# A minibinder against a LuxR-related regulator

The target was a LuxR C-terminal-related transcriptional regulator from an unclassified Oceanobacter, and the sequence used may be one domain of the protein.

Target sequence: MDRQYSTDRRYILLFGRQNLQNAILLDYIQTHLGLHAQLVHKLAWPPAHFPADGQTLLMFDTDGVRPERLARILDEIYEADAVSLIGLFNVPEHHALEEFICWPRVSALFYRHTSQSLLFEGIKAVFNGELWLPRKLVNDHLERTRQRPRALEPPPVSLTGREAEILHLVETGATNQDIADALEVSTHTIKTHLYNLFKKIGVKNRVQAINWAKEHLSSITV

The starting design was a 64-residue minibinder: SPKKRSGWVRFSRADLELAERVTKELRDAPALDPDLSRLADELLAEDDIEALVPATRAFEAARQ

The two are predicted to dock like this:
Amino acid sequence: MDRQYSTDRRYILLFGRQNLQNAILLDYIQTHLGLHAQLVHKLAWPPAHFPADGQTLLMFDTDGVRPERLARILDEIYEADAVSLIGLFNVPEHHALEEFICWPRVSALFYRHTSQSLLFEGIKAVFNGELWLPRKLVNDHLERTRQRPRALEPPPVSLTGREAEILHLVETGATNQDIADALEVSTHTIKTHLYNLFKKIGVKNRVQAINWAKEHLSSITV
Amino acid sequence: SPKKRSGWVRFSRADLELAERVTKELRDAPALDPDLSRLADELLAEDDIEALVPATRAFEAARQ
């Protein structure tokens, strides 16, 4: 009848098309990894069923998905303050989608050529609280943060103290509510600040803003 | 580095965030005492996250 409740339940919501690849992947996850899993056909937030407790990994099939659309969905998840882990798969190499490793809640990124066994190893790692990211992308990101040209280049944008503070919080993965609480303003005010700030620094979404902050906010250490 | 490092890495979010923060602090050239200067130079010379994480932990432990 009723199963015993557990806060350790693990769920996968696979966002992707109804195709043979995703059907086989879903079946394998359910039967070989023993995880609760379902396919969500519509790339939209929120899904019809979102588990009320436990850990949920949102797996996005990025094949044929524009980076701007993925960023918009991730922003909606962020604004909803959904407590979930995010994995991207079928990511093409040398593509704008690779920027999503900068997103604090993206826990895994799998290239299109990733074997099924490595994909499952990554899923297990993510549920154990680890990141599963391509080594080259992580090392390239860290190399950019260690270069010193920012001390020798004028910043392309002059940020106020409040703007820099907001971007720092965004960089750390703060939700709009977290930022609103920290700055003692409404979430409506934060949304307006973010919109204007994104225009000011020339980014289109939160993922790009996080990346911009990681590369340019060298002077803000609290 | 000409070393071909491919594949996937696994680490905690906290390890990544610590490495990013410490690297950013050291890039910004904060004043360091001489005892920490060697560890900082070794840390900034690491070009791979798997070596950088333990180096970062060692640096943090050495300064407090």

The site included the target's strand from L131 to P134, the helix running from R135 to R146, and neighbouring loops. The binder faced it with an N-terminal loop, a short strand and a helical body. All structures and outcomes here were computed rather than measured, with each effect based on how a predicted interface was rated. Each variant was made from the running best and compared with it.

## The N-terminal loop and the helical face

The first variant carried R5Q, and the predicted verdict was neutral. In the binder's N-terminal loop, R5 had lain close to the target's R135, a pairing of like charges. Glutamine removed that pairing but found no steady contact of its own, which suggested that the repulsion had cost little. The starting design remained the running best.

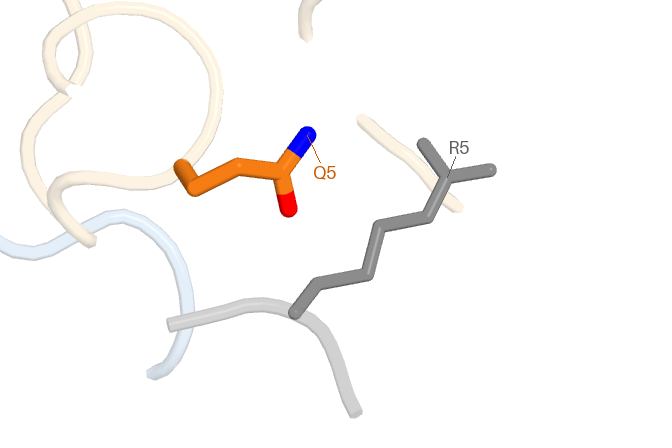
R5Q with no target residue near enough to draw, in the close-up colours of gray for the old side chain, orange for the new and blue for the target. In every panel, a dashed line is a polar contact in that particular model; the text counts only contacts that most of the models share.

With L52E applied, binding was expected to be reduced. L52, in binder helix 3, had packed against the target's L142, and the variant could not be placed on the target with confidence. A carboxylate is costly to bury against leucine, so the position probably needed its hydrophobic character. The mutation was dropped.

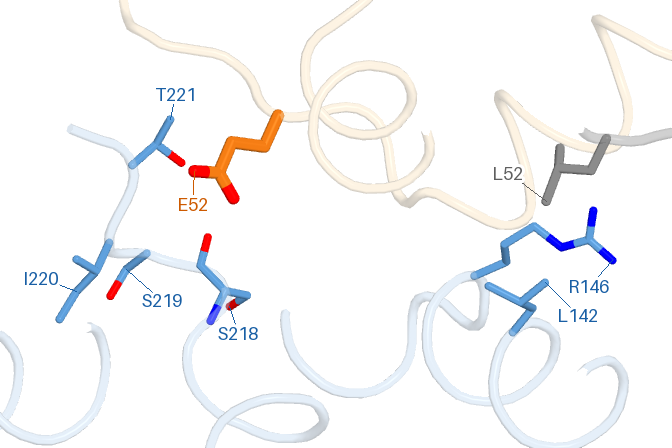
L52E laid onto the earlier pose, with target residues including L142 and R146.

According to the structural model, R27L left binding about the same. R27, in binder helix 1, had hydrogen-bonded to the backbone of target T145 and packed on R146, while sitting near the like charge of R150. Leucine kept only the packing. Elsewhere, binder S6 gained a backbone hydrogen bond to R135, while binder T23 lost its contact with R146 and binder K24 its salt bridge to E171. Gains and losses may have cancelled, and R27 stayed.

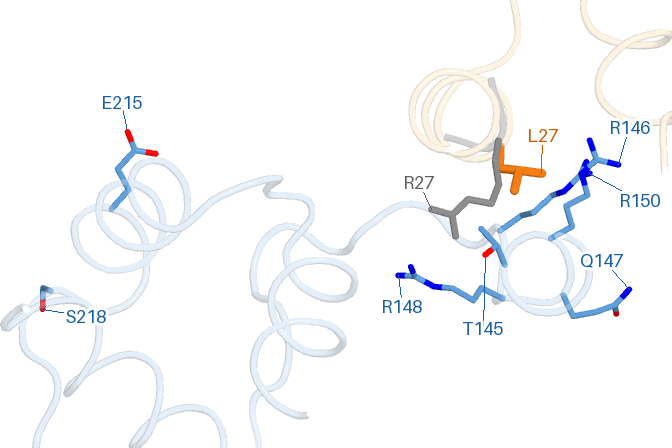
R27L beside target residues including T145, R146 and R150.

Together, D28P and D48V made the binder a worse predicted partner. D28 in helix 1 had only grazed the target's C-terminal tail, whereas D48, just before helix 3, had formed a salt bridge with target R135 and a hydrogen bond with N139. The variant had no reliable pose. Valine cannot replace those polar bonds, and proline can disrupt a helix, so either mutation could have been responsible. Neither was kept.

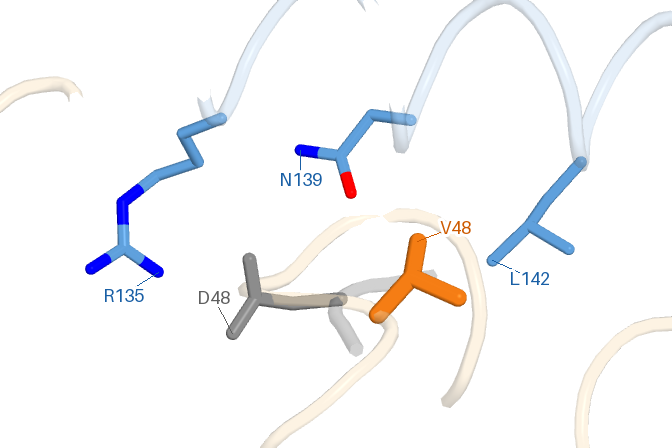
D48V with target R135, N139 and L142.

## The strand and helix 1

When W8A and E20R were introduced, the modelled complex was weaker. W8, on the binder's strand, had covered target Y111, L118, W132, L133 and P134, and E20 in helix 1 had hydrogen-bonded to target H141. No convincing pose emerged. Alanine removed a broad hydrophobic surface and arginine reversed a charge, but their effects could not be separated. Both were discarded.

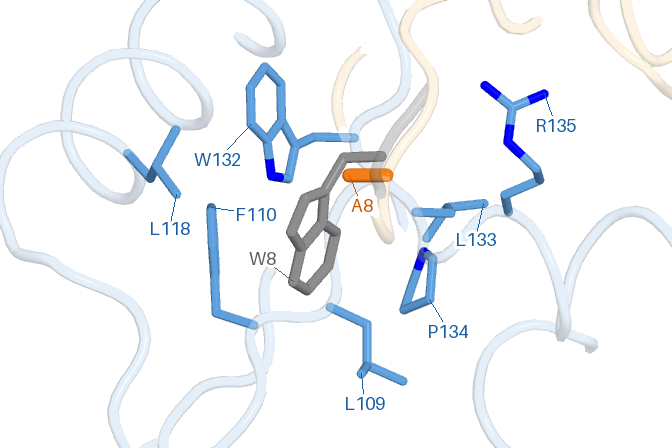
W8A among target residues including L118, W132, L133 and P134.

E20V was assessed alone, and the predicted verdict was neutral. Valine gave up the hydrogen bond to target H141 and only brushed H141, L142 and T145. Binder T23 gained packing on T145, while binder D48 lost packing on N139. The hydrogen bond thus appeared dispensable, although E20 was retained.

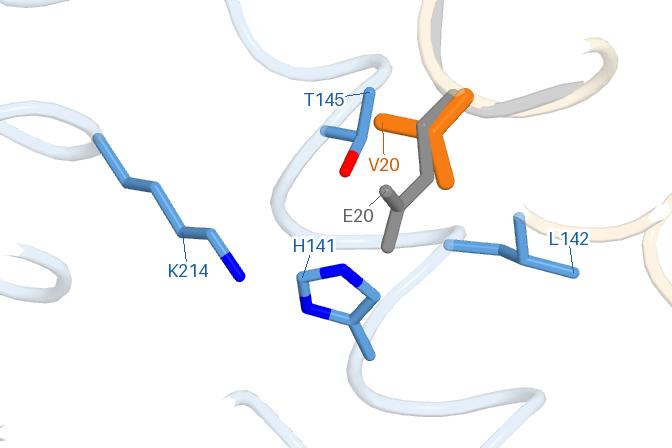
E20V with target H141, L142, T145 and K214.

With W8L applied, binding was predicted to be maintained. Of the target residues that tryptophan had covered, leucine reached only W132, while binder E20 and T23 gained packing on target H141 and T145. A medium-sized hydrophobic side chain seemed sufficient in this background. Since it offered no advantage, W8 stayed.

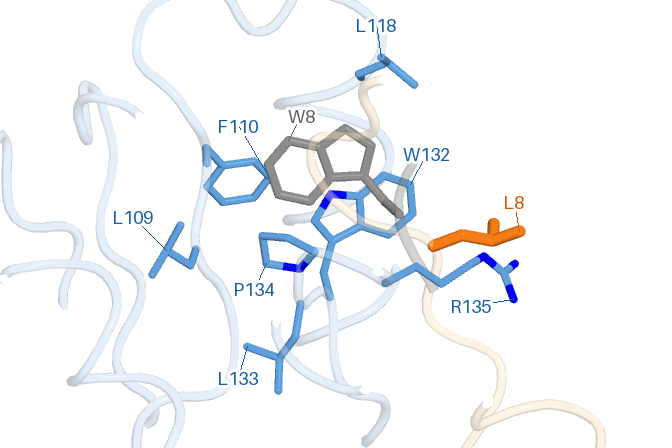
W8L with target residues including L118, W132 and P134.

In the structural model, K3D with E17Q increased binding. Neither binder position, one in the N-terminal loop and the other in helix 1, touched the target steadily before or after. The contacts therefore did not explain the gain, and neither mutation could be credited alone. This variant became the running best.

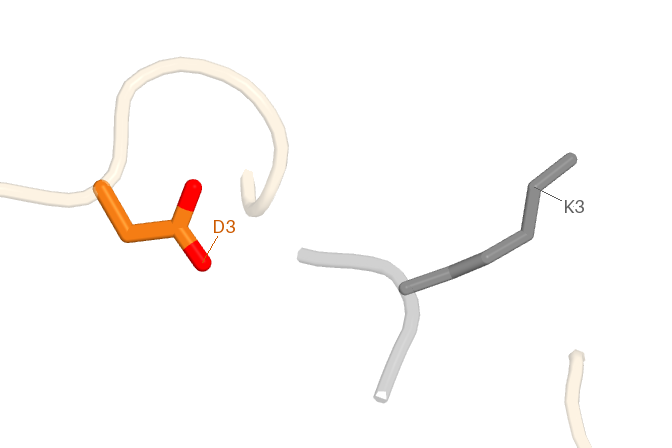
K3D with the old binder laid onto the new pose and no target residue close enough to draw.

## Around the target's R146

The pair E25N and R27Y was predicted to make the binder bind worse. In helix 1, E25 had barely reached target S219, while R27 had bonded to the backbone of T145 and packed on R146 and R148. The variant's placement was uncertain. Since leucine had been tolerated at position 27, losing arginine was an incomplete explanation; the bulky ring or the mutation at 25 may have mattered. The pair was set aside.

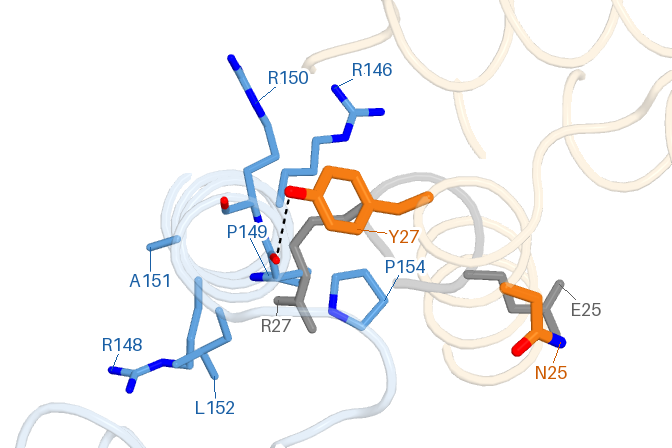
R27Y and E25N with target residues including R146, R148 and R150.

When R27I and I49M were introduced, the computed complex was weaker. I27 kept packing on target R146 but lost T145 and R148. In helix 3, M49 preserved isoleucine's packing on target V138 and L142 and its backbone hydrogen bond to N139. Binder K24 and D28 lost their contacts with target S219, while binder W8 gained one with T114 and binder L43 a backbone bond to R146. The lost contacts clustered on helix 1, although neither mutation was isolated. Neither was carried forward.

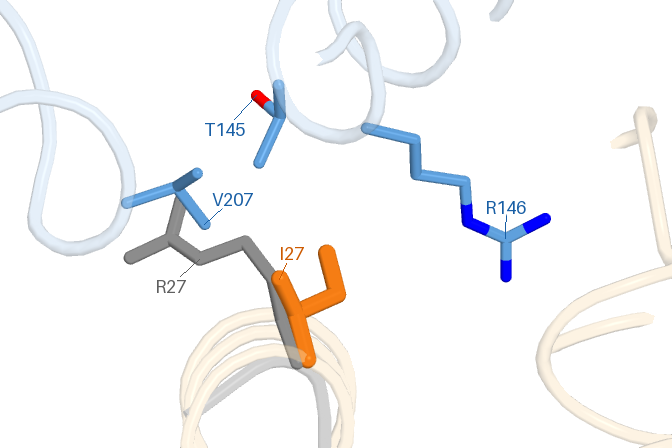
R27I with target T145, R146 and V207, the old binder laid onto the new pose.

For W8P with D47F, the predicted verdict was a loss. Proline kept only the contact with target W132, giving up L118, L133 and P134. Binder loop residue D47 had scarcely touched the target, whereas F47 packed on E143 and R146. Binder R5 also came up against the like charge of target R135. Leucine at 8 had shed similar packing without penalty, so proline's poor fit to a strand was a plausible cause, though F47 could not be excluded. The running best was unchanged.

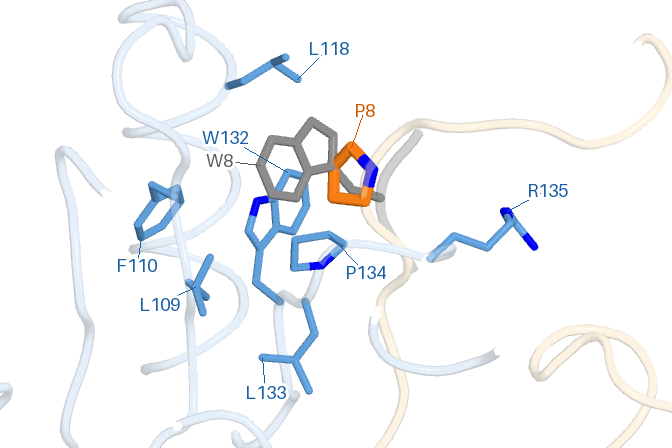
W8P with target residues including L118, W132, L133 and P134.

## The strand and its flanks

With K4S and S6D applied to the N-terminal loop, binding was expected to be enhanced. Position 4 went from no steady contact to grazing target L118. S6 had only skimmed target R135, whereas D6 made a backbone hydrogen bond to it. Binder W8 also gained packing on target L109, F110 and T114, although binder E50 lost packing on R135. A more negative loop may have settled better beside that arginine. Both mutations entered the running best.

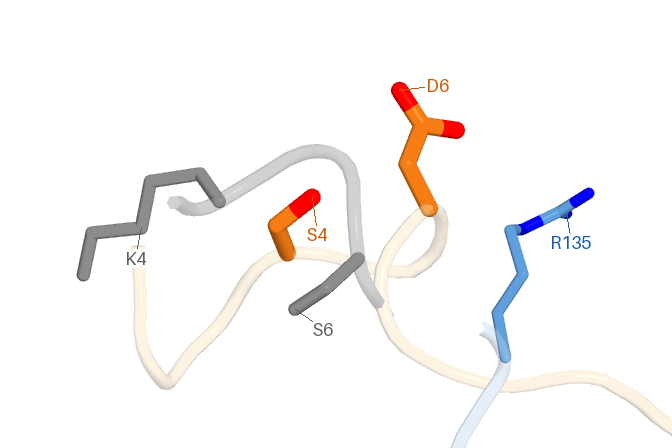
S6D and K4S with target R135, the old binder laid onto the new pose.

According to the model, R13Q decreased binding sharply. R13, early in binder helix 1, had hydrogen-bonded to the backbones of target P104 and V106 and packed on P104 and L131. With glutamine, no confident pose was found. Arginine's length and multiple hydrogen-bond donors suit backbone carbonyls, and the shorter, neutral amide probably could not bridge them. R13 was kept.

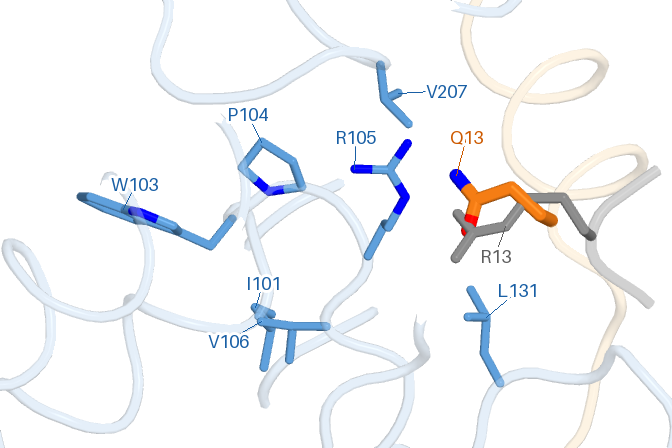
R13Q with target residues including P104, V106 and L131.

F11I made the binder a better predicted partner. Isoleucine preserved the strand's backbone pairing with target L131 and its packing there, but lost phenylalanine's contacts with L133 and V138. Binder W8 gained a backbone hydrogen bond to target R135. Side chains branched at the beta carbon favor strands, so better strand geometry may have outweighed the smaller contact surface. This became the running best.

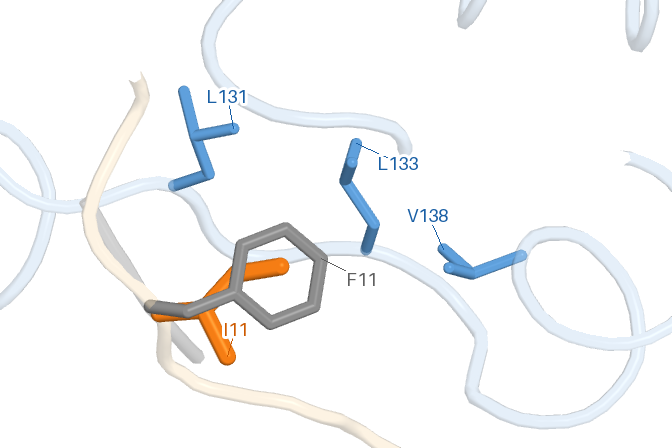
F11I with target L131, L133 and V138.

## Helix 3 and the N-terminus

When S4H and I49G were introduced, the modelled complex was far weaker. H4 grazed target L118 much as serine had. G49 kept the backbone bond to target N139 but lost all packing on V138 and L142. Binder V9 and L16 picked up contacts with those two residues, while binder R5, W8 and D48 lost contacts with target L118, Y111 and N139, respectively. Glycine, which removes a side chain and destabilizes helices, was the likelier cause, although it was not tested alone. Both mutations were dropped.

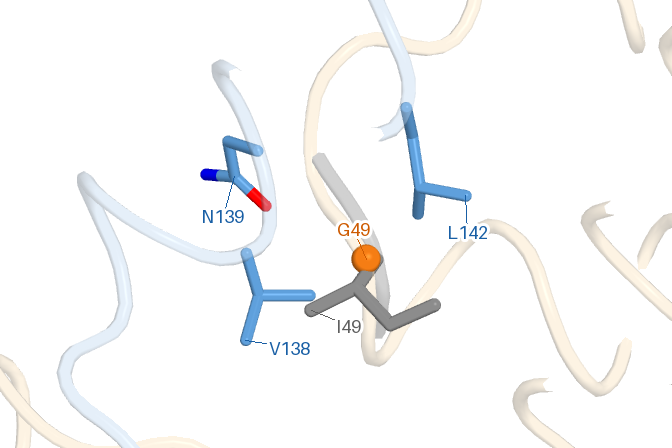
I49G with target V138, N139 and L142.

For D3A, the predicted verdict was a gain. D3 had lightly touched target H113 and L118, and alanine just reached L118. Binder R5 gained packing on target E121, while binder W8 lost its contact with T114. Removing a charge beside a leucine may have helped the loop settle, but such faint contacts gave little explanation. A3 entered the running best.

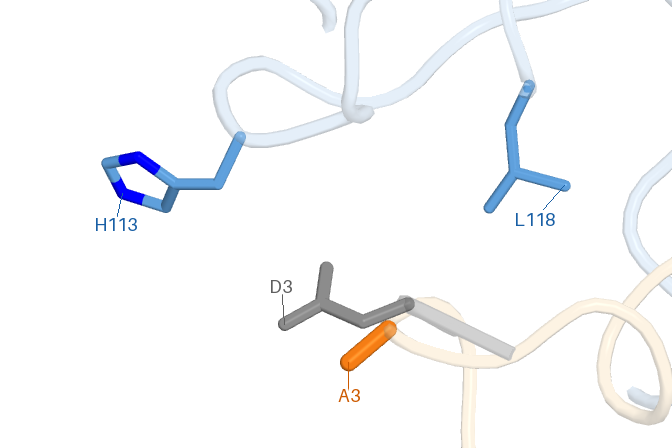
D3A with target H113 and L118.

With P2A and A14E applied, binding was predicted to be maintained. A2 packed on target Y111 as proline had, and position 14 in binder helix 1 made no steady contact either way. The Y111 contact apparently did not require proline's ring. The pair was not adopted.

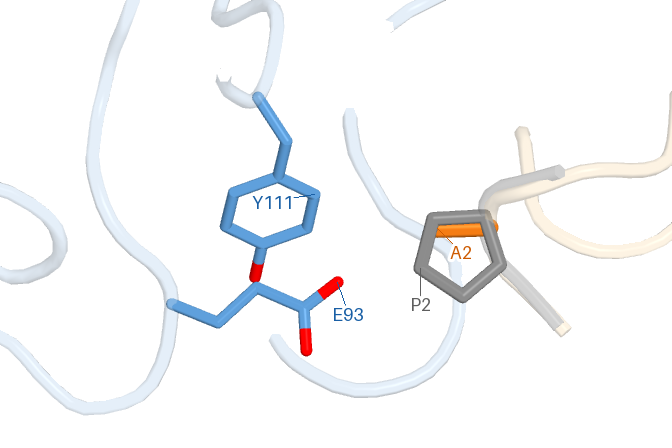
P2A with target E93 and Y111.

## What the target wants from a binder

The overall best was the D3A variant, which differed from the start by K3A, K4S, S6D, F11I and E17Q. Its predicted binding was far better than the starting design's, and its interface was modelled with confidence.

Final sequence: SPASRDGWVRISRADLQLAERVTKELRDAPALDPDLSRLADELLAEDDIEALVPATRAFEAARQ

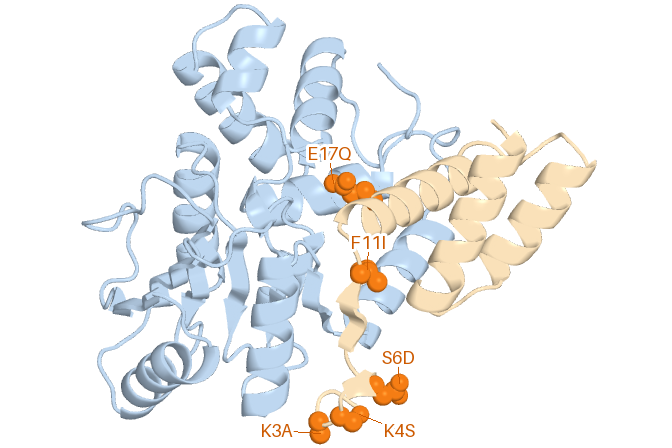
The final complex, with the target in pale blue, the binder in pale orange and side chains that differ from the start as orange spheres.

The predictions favored a binder strand paired with the target's L131 and L133, with isoleucine preferred to phenylalanine at 11 and tryptophan or leucine at 8, against target W132. They strongly favored arginine over glutamine at 13, reaching the backbone of target P104 and V106. Hydrophobic side chains at 49 and 52 covered target V138 and L142, while binder D48 and E50 complemented R135. The favored N-terminal loop had shed its lysines and carried A3, S4 and D6, with R5 forming a salt bridge to target E121. Binder positions 20 and 27 tolerated valine and leucine, respectively.

The clearest things to avoid, on these predictions, were glutamine at 13 and an acidic side chain at 52. Glycine at 49, alanine or proline at 8, and valine at 48 were also suspect, although each was seen only alongside another mutation.